# Fitting a minibinder to a PNKP phosphatase domain

How do you grip a surface where greasy aromatic rings sit among charged side chains and exposed loop backbone? Covering the rings displaces water, but any polar group buried along with them needs a new partner. That is the problem posed by this site on a polynucleotide kinase PNKP phosphatase domain-containing protein from Actinomycetota.

Target sequence: MQIDLSGRPKNWIINEKVSINETAIIFDIDGVLADASLRQHFLDRPRRDWDGFFNAAGDDPLIKEMGTLMTLIDPQFSFILMTGRPSSIADLTVAWLATNNLRWDLLITRNWGDYSRAREFKALETNQLLGMNFEIVLAFEDDKRNVEMFRENGVPCIYIESGYY

Starting minibinder, 71 residues: MDEVAKKFLDLALFITEARGIEFDLNNPKNKAIFDDYAEKYREIVKDDDDADVGVGLLLMYLADKIRKANQ

A model of the two together, with the target as the first chain:
Amino acid sequence: MQIDLSGRPKNWIINEKVSINETAIIFDIDGVLADASLRQHFLDRPRRDWDGFFNAAGDDPLIKEMGTLMTLIDPQFSFILMTGRPSSIADLTVAWLATNNLRWDLLITRNWGDYSRAREFKALETNQLLGMNFEIVLAFEDDKRNVEMFRENGVPCIYIESGYY
Amino acid sequence: MDEVAKKFLDLALFITEARGIEFDLNNPKNKAIFDDYAEKYREIVKDDDDADVGVGLLLMYLADKIRKANQ
């Protein structure tokens, strides 16, 4: 069964198709697909350089194990990338995905003006996906608070230890 | 000003300086924007949760709004 995304929110970015399979897997980006460890120094106290942190994301190494896993997963499963990254670096994020030859169907970023906690943002987006009748069979997260949120919503979630959460 | 607002001011001064944006609390438009965003910052940090990407996003939004106000 296909889900029609033509009425989607503006922070939902479609790769190629406006209709994607209802059976889906959610991947976080930072700490799951992208190794953000080389950028963490931007957030050193007392001054945190958030511009440096976000703008350096295009140079992140791929987490090779996850890249391999994504190639092994049957194409029938839609890949939904749900990231706390702001929409202001959505083009940089899409370019990074293309550079690493990653399959993806839907990218969900933060809207301009959204400063909520990551768990709150992801809970709202997950509830919207469930309300559209997506069957989310698995999620991957490196933040235990997000893992807890997914599991509370009936979504099986695999925790990835990124080493910097 | 209280300690929360002082911490936010330090962060706002850093990002505006790093972006080459003139930020001056003697400018009424800059002051109004700062006061508004300081209240938003206060809401984020009131639970003593770890500063997360939300603080970074708020600072980026403040810097952009100051830039547009100075144009």
């Amino acid at each position: 069964m296909q889900i029609d995304l033509s009425g989607r929110p503006k922070n939902w970015i479609i790769n190629e198709k406006v209709s994607i399979n209802e059976t889906a897997i959610i991947f976080d980006i930072d700490g799951v697909l992208a190794d953000a460890s080389l950028r963490q120094h931007f957030l050193d106290r007392p001054r945190r350089d958030w511009d440096g942190f976000f703008n350096a994301a295009g140079d992140d190494p791929l987490i090779k194990e996850m890249g391999t896993l994504m190639t092994l997963i049957d194409p029938q499963f839609s890949f939904i990338l749900m990231t706390g990254r702001p929409s202001s670096i959505a083009d940089l994020t899409v370019a990074w995905l293309a550079t690493n030859n990653l399959r993806w169907d839907l990218l969900i970023t933060r809207n301009w003006g959204d400063y909520s906690r990551a768990r709150e943002f992801k809970a709202l987006e997950t509830n919207q996906l469930l309300g559209m009748n997506f069957e989310i069979v698995l999620a991957f997260e490196d933040d235990k608070r997000n893992v807890e949120m997914f599991r509370e919503n009936g979504v099986p979630c695999i925790y990835i230890e990124s080493g910097y959460y | 000003m209280d300690e929360v607002a002082k911490k936010f001011l330090d962060l706002a001064l850093f990002i505006t300086e790093a972006r080459g944006i003139e930020f001056d609390l003697n400018n009424p438009k800059n002051k109004a924007i700062f006061d508004d965003y300081a209240e938003k910052y206060r809401e984020i940090v009131k639970d003593d949760d770890d500063a997360d990407v939300g603080v970074g996003l708020l600072l980026m939004y403040l810097a952009d709004k100051i830039r547009k106000a100075n144009q």

All structures and binding outcomes here are computed, not measured. Each variant is compared with the working design, the best so far, and an edit carries forward only where stated.

1. Quick check on L57F: gain, loss or wash? Prediction: a wash. Leu57, in the binder's third helix, rests against the target's Phe54, Pro86, Arg110 and Tyr115. Phenylalanine reaches the same partners, so the larger hydrophobe seems to add little, while binder Ile15 and Arg19 lose their packing against target Asp51.

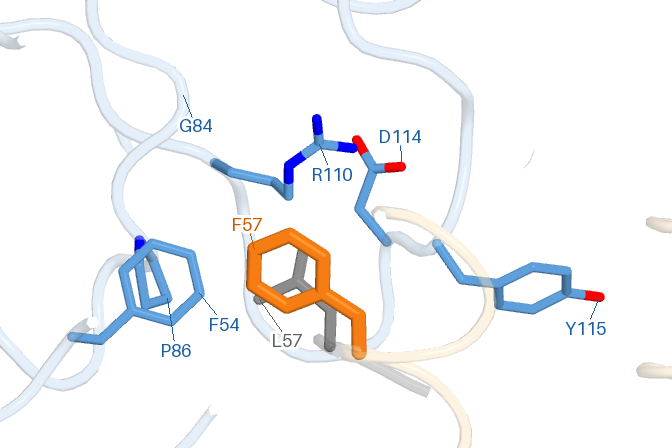
L57F beside target Phe54, Pro86, Arg110 and Tyr115, with the old side chain gray, the new one orange and target residues blue. Throughout, dashed lines are the polar contacts of just the one model drawn; the discussion ignores those that don't recur across predictions.

2. Is G54S harmful or helpful to the complex? Prediction: helpful. Gly54, in the binder's third helix, only grazes target Tyr115. Serine hydrogen-bonds to the backbone of target Tyr115 and Ser116, suggesting that a small hydroxyl suits this loop's exposed peptide groups. G54S joins the working design.

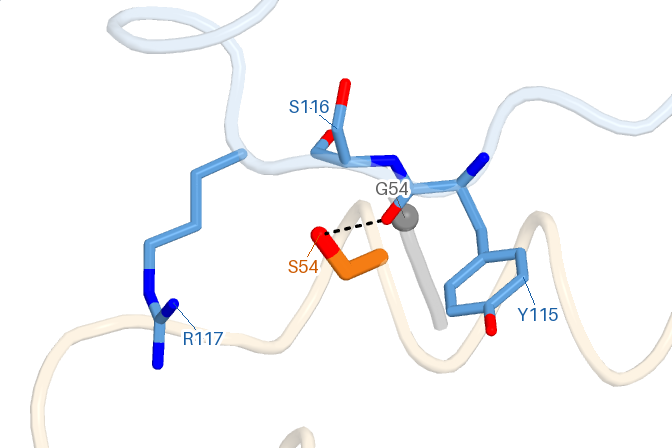
G54S with target Tyr115, Ser116 and Arg117.

3. Does the I44L variant bind more tightly than the working design? Prediction: yes. At this second-helix position, both isomers lie against target Tyr115 and make a backbone hydrogen bond to target Arg117. Binder Tyr61 gains a hydrogen bond to target Gly113's backbone, but the local contacts leave the improvement unexplained. I44L is kept.

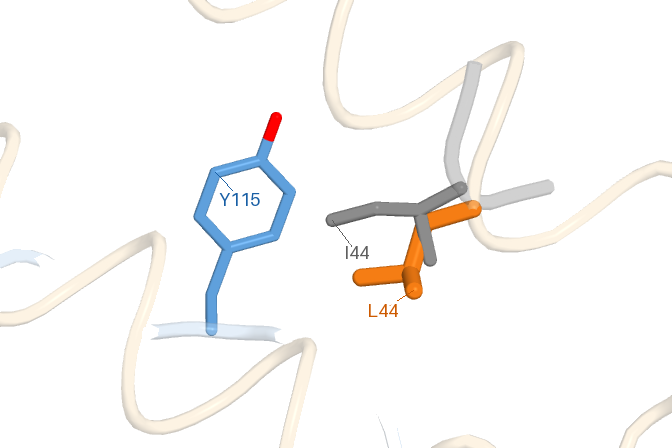
I44L next to target Tyr115.

4. Is F14Y a gain, a loss or a wash? Prediction: a wash. Phe14, in the binder's first helix, touches target Arg47 and Asp49. Tyrosine retains only Arg47, and its hydroxyl finds no hydrogen-bond partner on the target.

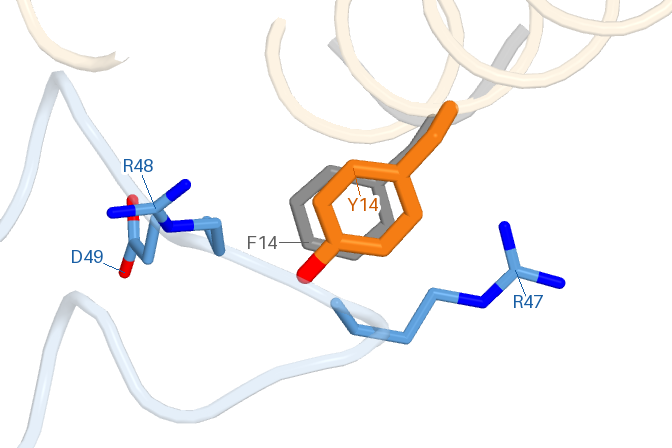
F14Y with target Arg47, Arg48 and Asp49.

5. Does D52L harm or help the complex? Prediction: it harms it. Asp52, in the binder's third helix, forms salt bridges with target Arg45 and Arg48. Leucine adds contact with target Leu43 and a backbone hydrogen bond to target Trp50, but these apparently cannot replace the charge pairing.

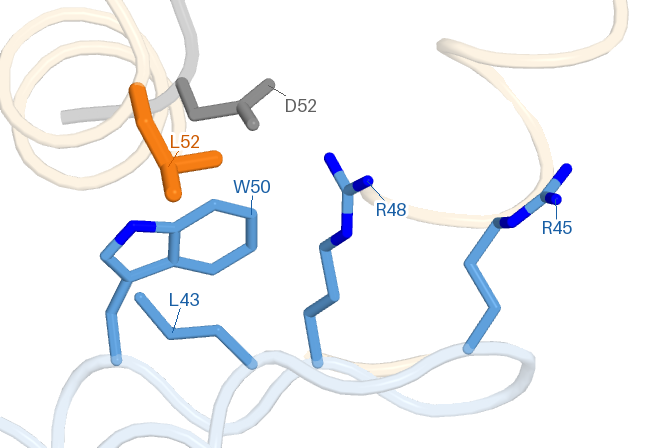
D52L among target Leu43, Arg45, Arg48 and Trp50.

6. Does D64E tighten binding relative to the working design? Prediction: no, binding is essentially unchanged. Either acid leans on target Trp112 from the third helix, so the extra methylene preserves the charge and reaches nothing new.

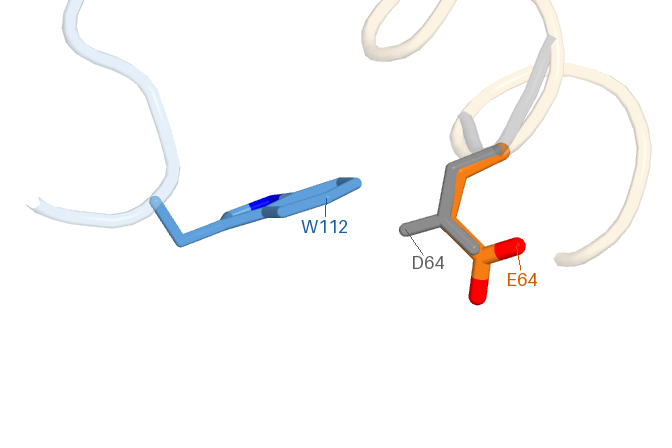
D64E beside target Trp112.

7. What about V53E: gain, loss or wash? Prediction: a gain. Val53, in the binder's third helix, contacts target Trp50. Glutamate keeps that contact, reaches target Phe54 and forms a salt bridge with target Arg110, plausibly matching its carbon stem to the rings and its tip to the charge. Binder Asp52 also gains hydrogen bonds to Trp50, although packing against target Trp112 is lost. V53E carries forward.

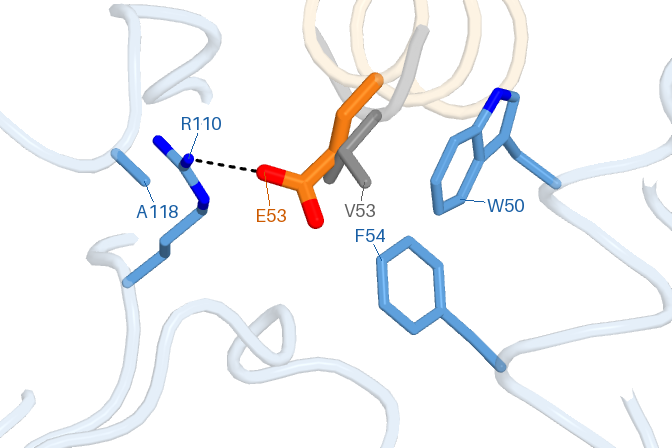
V53E with target Trp50, Phe54 and Arg110.

8. Is I15H harmful or helpful? Prediction: very harmful. Ile15, in the binder's first helix, sits against target Asp51. With histidine, the complex cannot be modelled reliably. A polar ring may be a poor substitute for a branched hydrophobe, but there are no trustworthy contacts to confirm that.

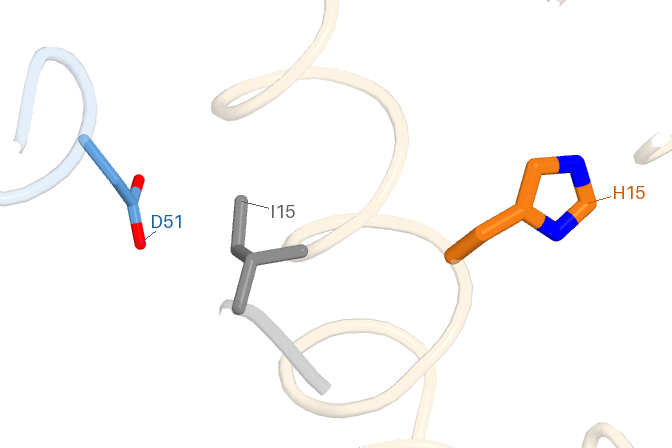
I15H near target Asp51, with the variant laid onto the earlier design's pose.

9. Does the M60H variant hold the target more tightly than the working design? Prediction: no, binding is far weaker. Met60, in the binder's third helix, lies across target Asp51 and Phe54. Histidine instead hydrogen-bonds to target Asp51 and Ser88, and binder Glu53 also loses touch with Phe54. Flexible, nonpolar cover for that ring appears worth more than the new polar bonds.

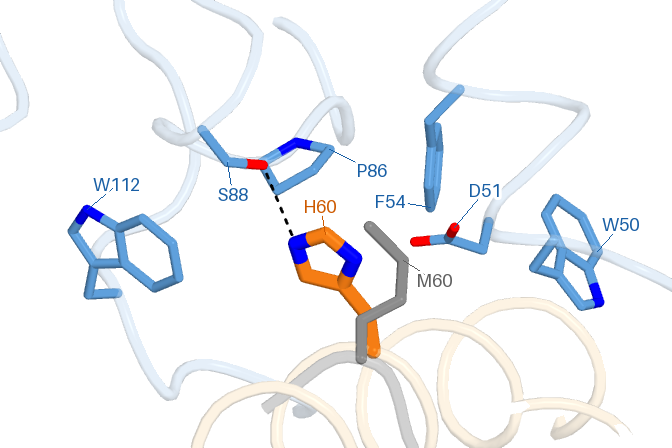
M60H with target Asp51, Phe54 and Ser88.

10. Gain, loss or wash for Y61N? Prediction: a large loss. From the binder's third helix, Tyr61 stretches along target Gly113, Asp114 and Tyr115 and hydrogen-bonds to Asp114's backbone. Asparagine touches only Gly113, probably because it lacks the reach and broad face to span this loop.

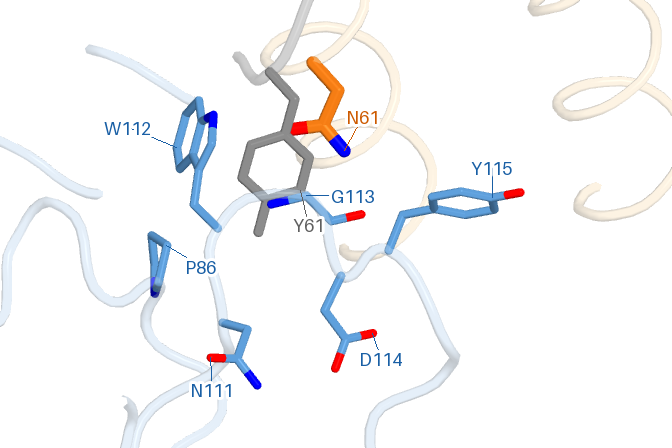
Y61N along the target loop from Asn111 to Tyr115.

11. Does L13E help or harm the complex? Prediction: neither; it is roughly neutral. This first-helix position makes no lasting target contact as leucine or glutamate, which may be why a new charge matters so little.

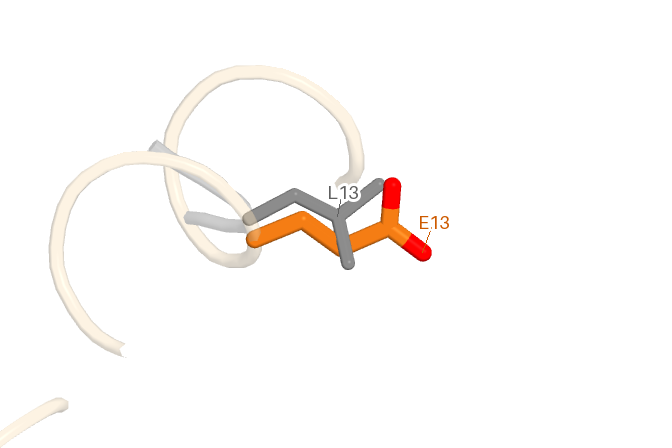
L13E, with no target residue close enough to be drawn.

12. Does the E53Y variant bind more tightly than the working design? Prediction: no, binding is weaker. Tyrosine keeps target Trp50 and Phe54, adds target Phe53 and Gly84, and hydrogen-bonds to target Asp30. However, the salt bridge to target Arg110 disappears, as do binder Asp52's hydrogen bonds to Trp50. The broader footprint seems not to repay those losses.

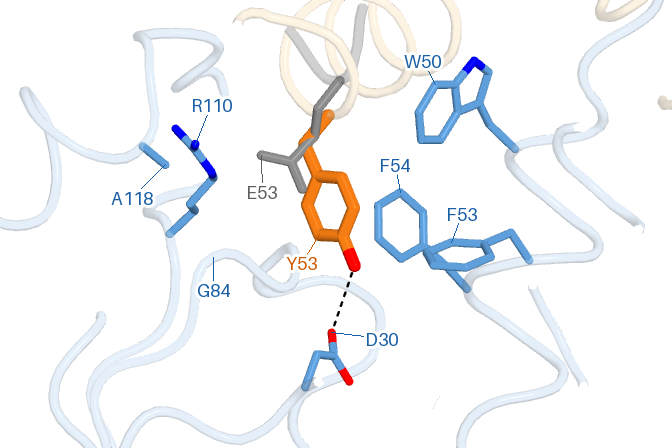
E53Y among target Asp30, Trp50, Phe53, Phe54 and Arg110.

13. Quick check on G56W: gain, loss or wash? Prediction: a large loss. Gly56, in the binder's third helix, just brushes target Trp50. Tryptophan meets target Trp50, Asp51, Phe54 and Pro86 and hydrogen-bonds to Asp51. Yet binder Ile15 loses Asp51 and binder Leu57 loses Phe54, suggesting that the bulky ring wedges established partners apart.

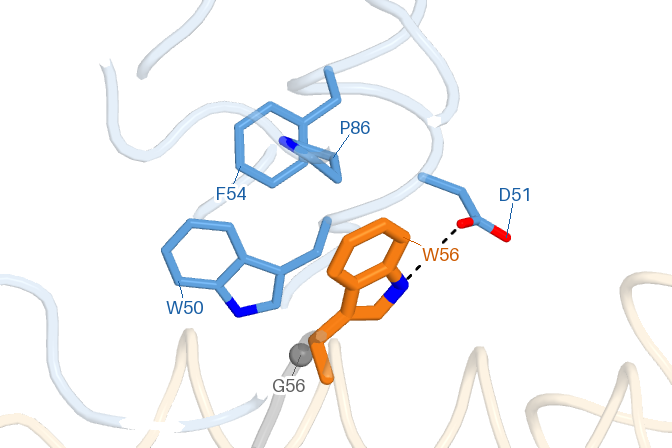
G56W with target Trp50, Asp51, Phe54 and Pro86.

14. Is K40Y harmful or helpful to the complex? Prediction: harmful. Both residues touch target Tyr115 from the second helix. Binder Ile15 loses target Asp51, while binder Tyr61 and Asp64 pick up target Trp112. These mixed shifts offer no clear explanation.

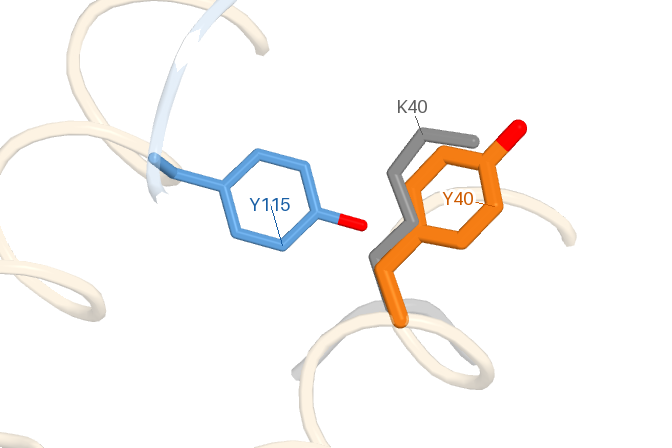
K40Y beside target Tyr115.

15. Does L58Y give tighter binding than the working design? Prediction: no, it weakens binding. Leucine and tyrosine both meet target Tyr115 from the third helix. Contacts with target Trp112 grow while binder Glu53 loses target Phe54, so the larger ring may shift how the helix sits.

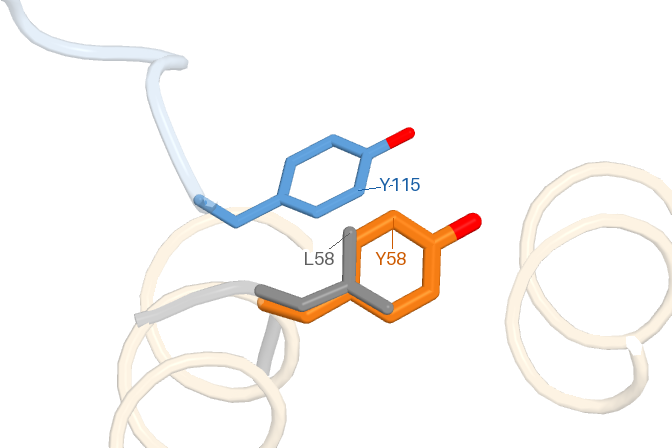
L58Y next to target Tyr115.

16. Is S54Y a gain, a loss or a wash? Prediction: a large loss. Binder Ser54 hydrogen-bonds to the backbone of target Tyr115 and Ser116, whereas the tyrosine variant yields no dependable bound structure. Crowding is a reasonable guess, since both glycine and serine fit here.

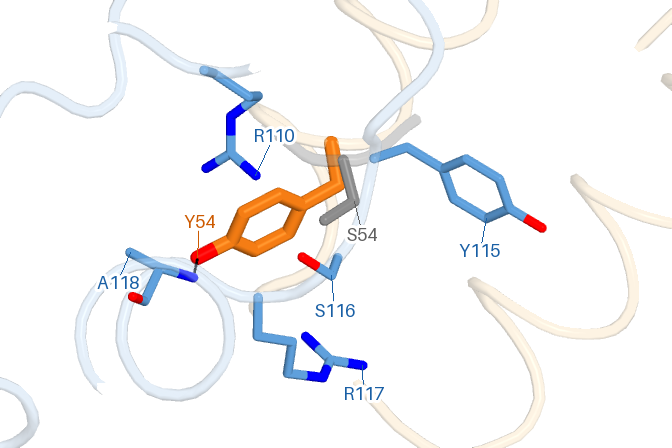
S54Y with target Arg110, Tyr115, Ser116 and Arg117.

17. Does K65D harm or help the complex? Prediction: it helps. Lys65, in the binder's third helix, has no persistent target partner. Aspartate settles against target Trp112, which also gains packing from binder Tyr61 and a hydrogen bond from binder Asp64. Tyr61 bonds to target Asn111's backbone too. Better seating on this loop may outweigh some lost contact with target Trp50 and Phe54. K65D is kept.

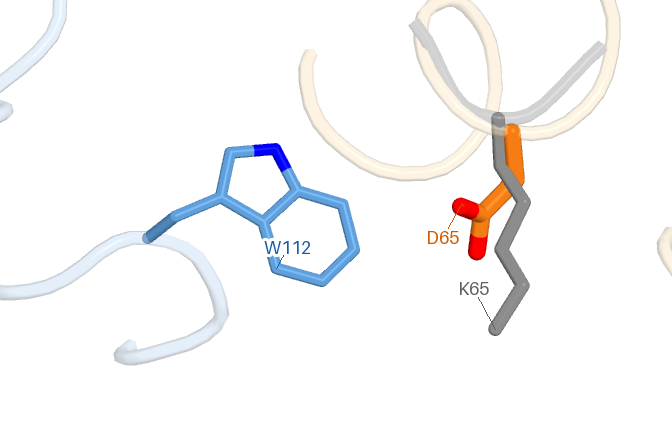
K65D beside target Trp112.

18. Does the D48Y variant bind more tightly than the working design? Prediction: no, less tightly. Asp48, in a binder loop, touches target Arg117 and forms a salt bridge with it. Tyrosine still touches the arginine but cannot pair with its charge, the likely source of the loss.

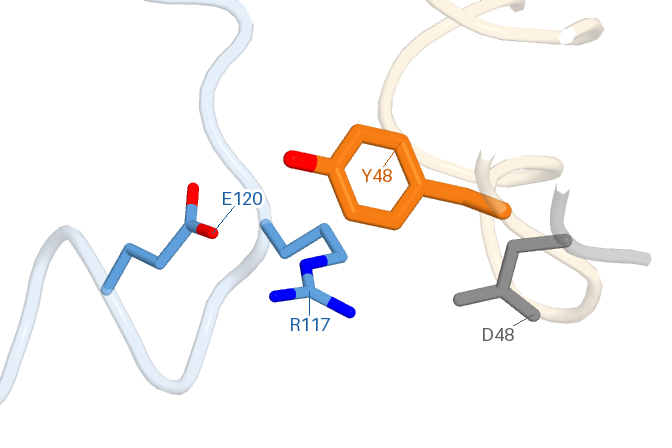
D48Y with target Arg117 and Glu120.

19. Gain, loss or wash for L57Y? Prediction: a large loss. Tyrosine gives up leucine's contact with target Pro86 and hydrogen-bonds to target Arg110 and the backbone of target Gly84. Binder Glu53 loses its salt bridge to Arg110, and the hold on target Trp112 loosens. Since phenylalanine is tolerated in the starting design, the hydroxyl is the likelier culprit, perhaps competing for the arginine.

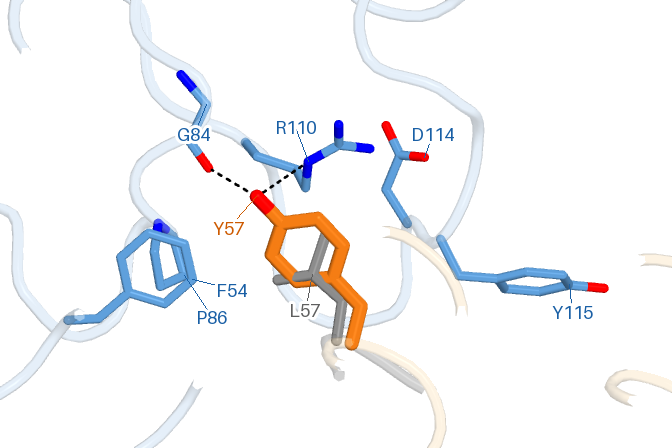
L57Y among target Phe54, Gly84, Pro86, Arg110 and Tyr115.

The best design overall combines I44L, V53E, G54S and K65D. It is predicted to bind far better than the start, with a confidently modelled interface.

Final sequence: MDEVAKKFLDLALFITEARGIEFDLNNPKNKAIFDDYAEKYRELVKDDDDADESVGLLLMYLADDIRKANQ

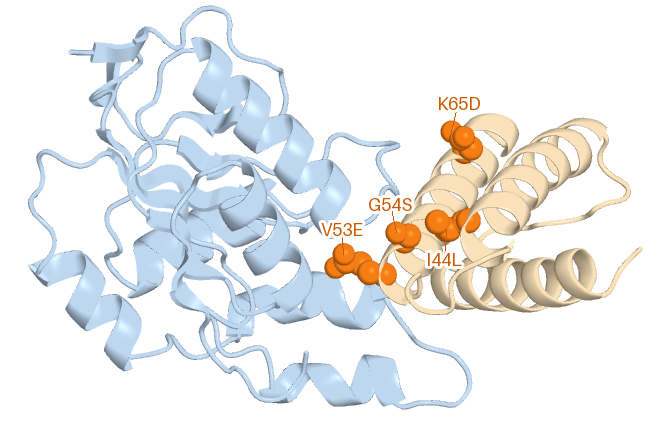
The final complex, with the target pale blue, the binder pale orange and side chains that differ from the start as orange spheres.

What does this target want? The predictions favor a binder whose third helix carries most of the interface, with nonpolar Leu57 and Met60 covering target Phe54. Binder Leu58, helped by Lys40 and Leu44 from the second helix, gathers around target Tyr115. The target's loop backbone suits a small hydroxyl at binder position 54 and a long aromatic hydrogen-bonder at 61.

Around that core, the predictions favor acids: binder Asp48, Asp52 and Glu53 pair with target Arg117, Arg48 and Arg110, respectively, while binder Asp64 and Asp65 meet target Trp112. They disfavor removing those salt bridges, placing large rings at binder positions 54 or 56, histidine at 15 or 60, and tyrosine at 40, 57 or 58. In these models, added contacts often fail to pay when they displace well-matched ones.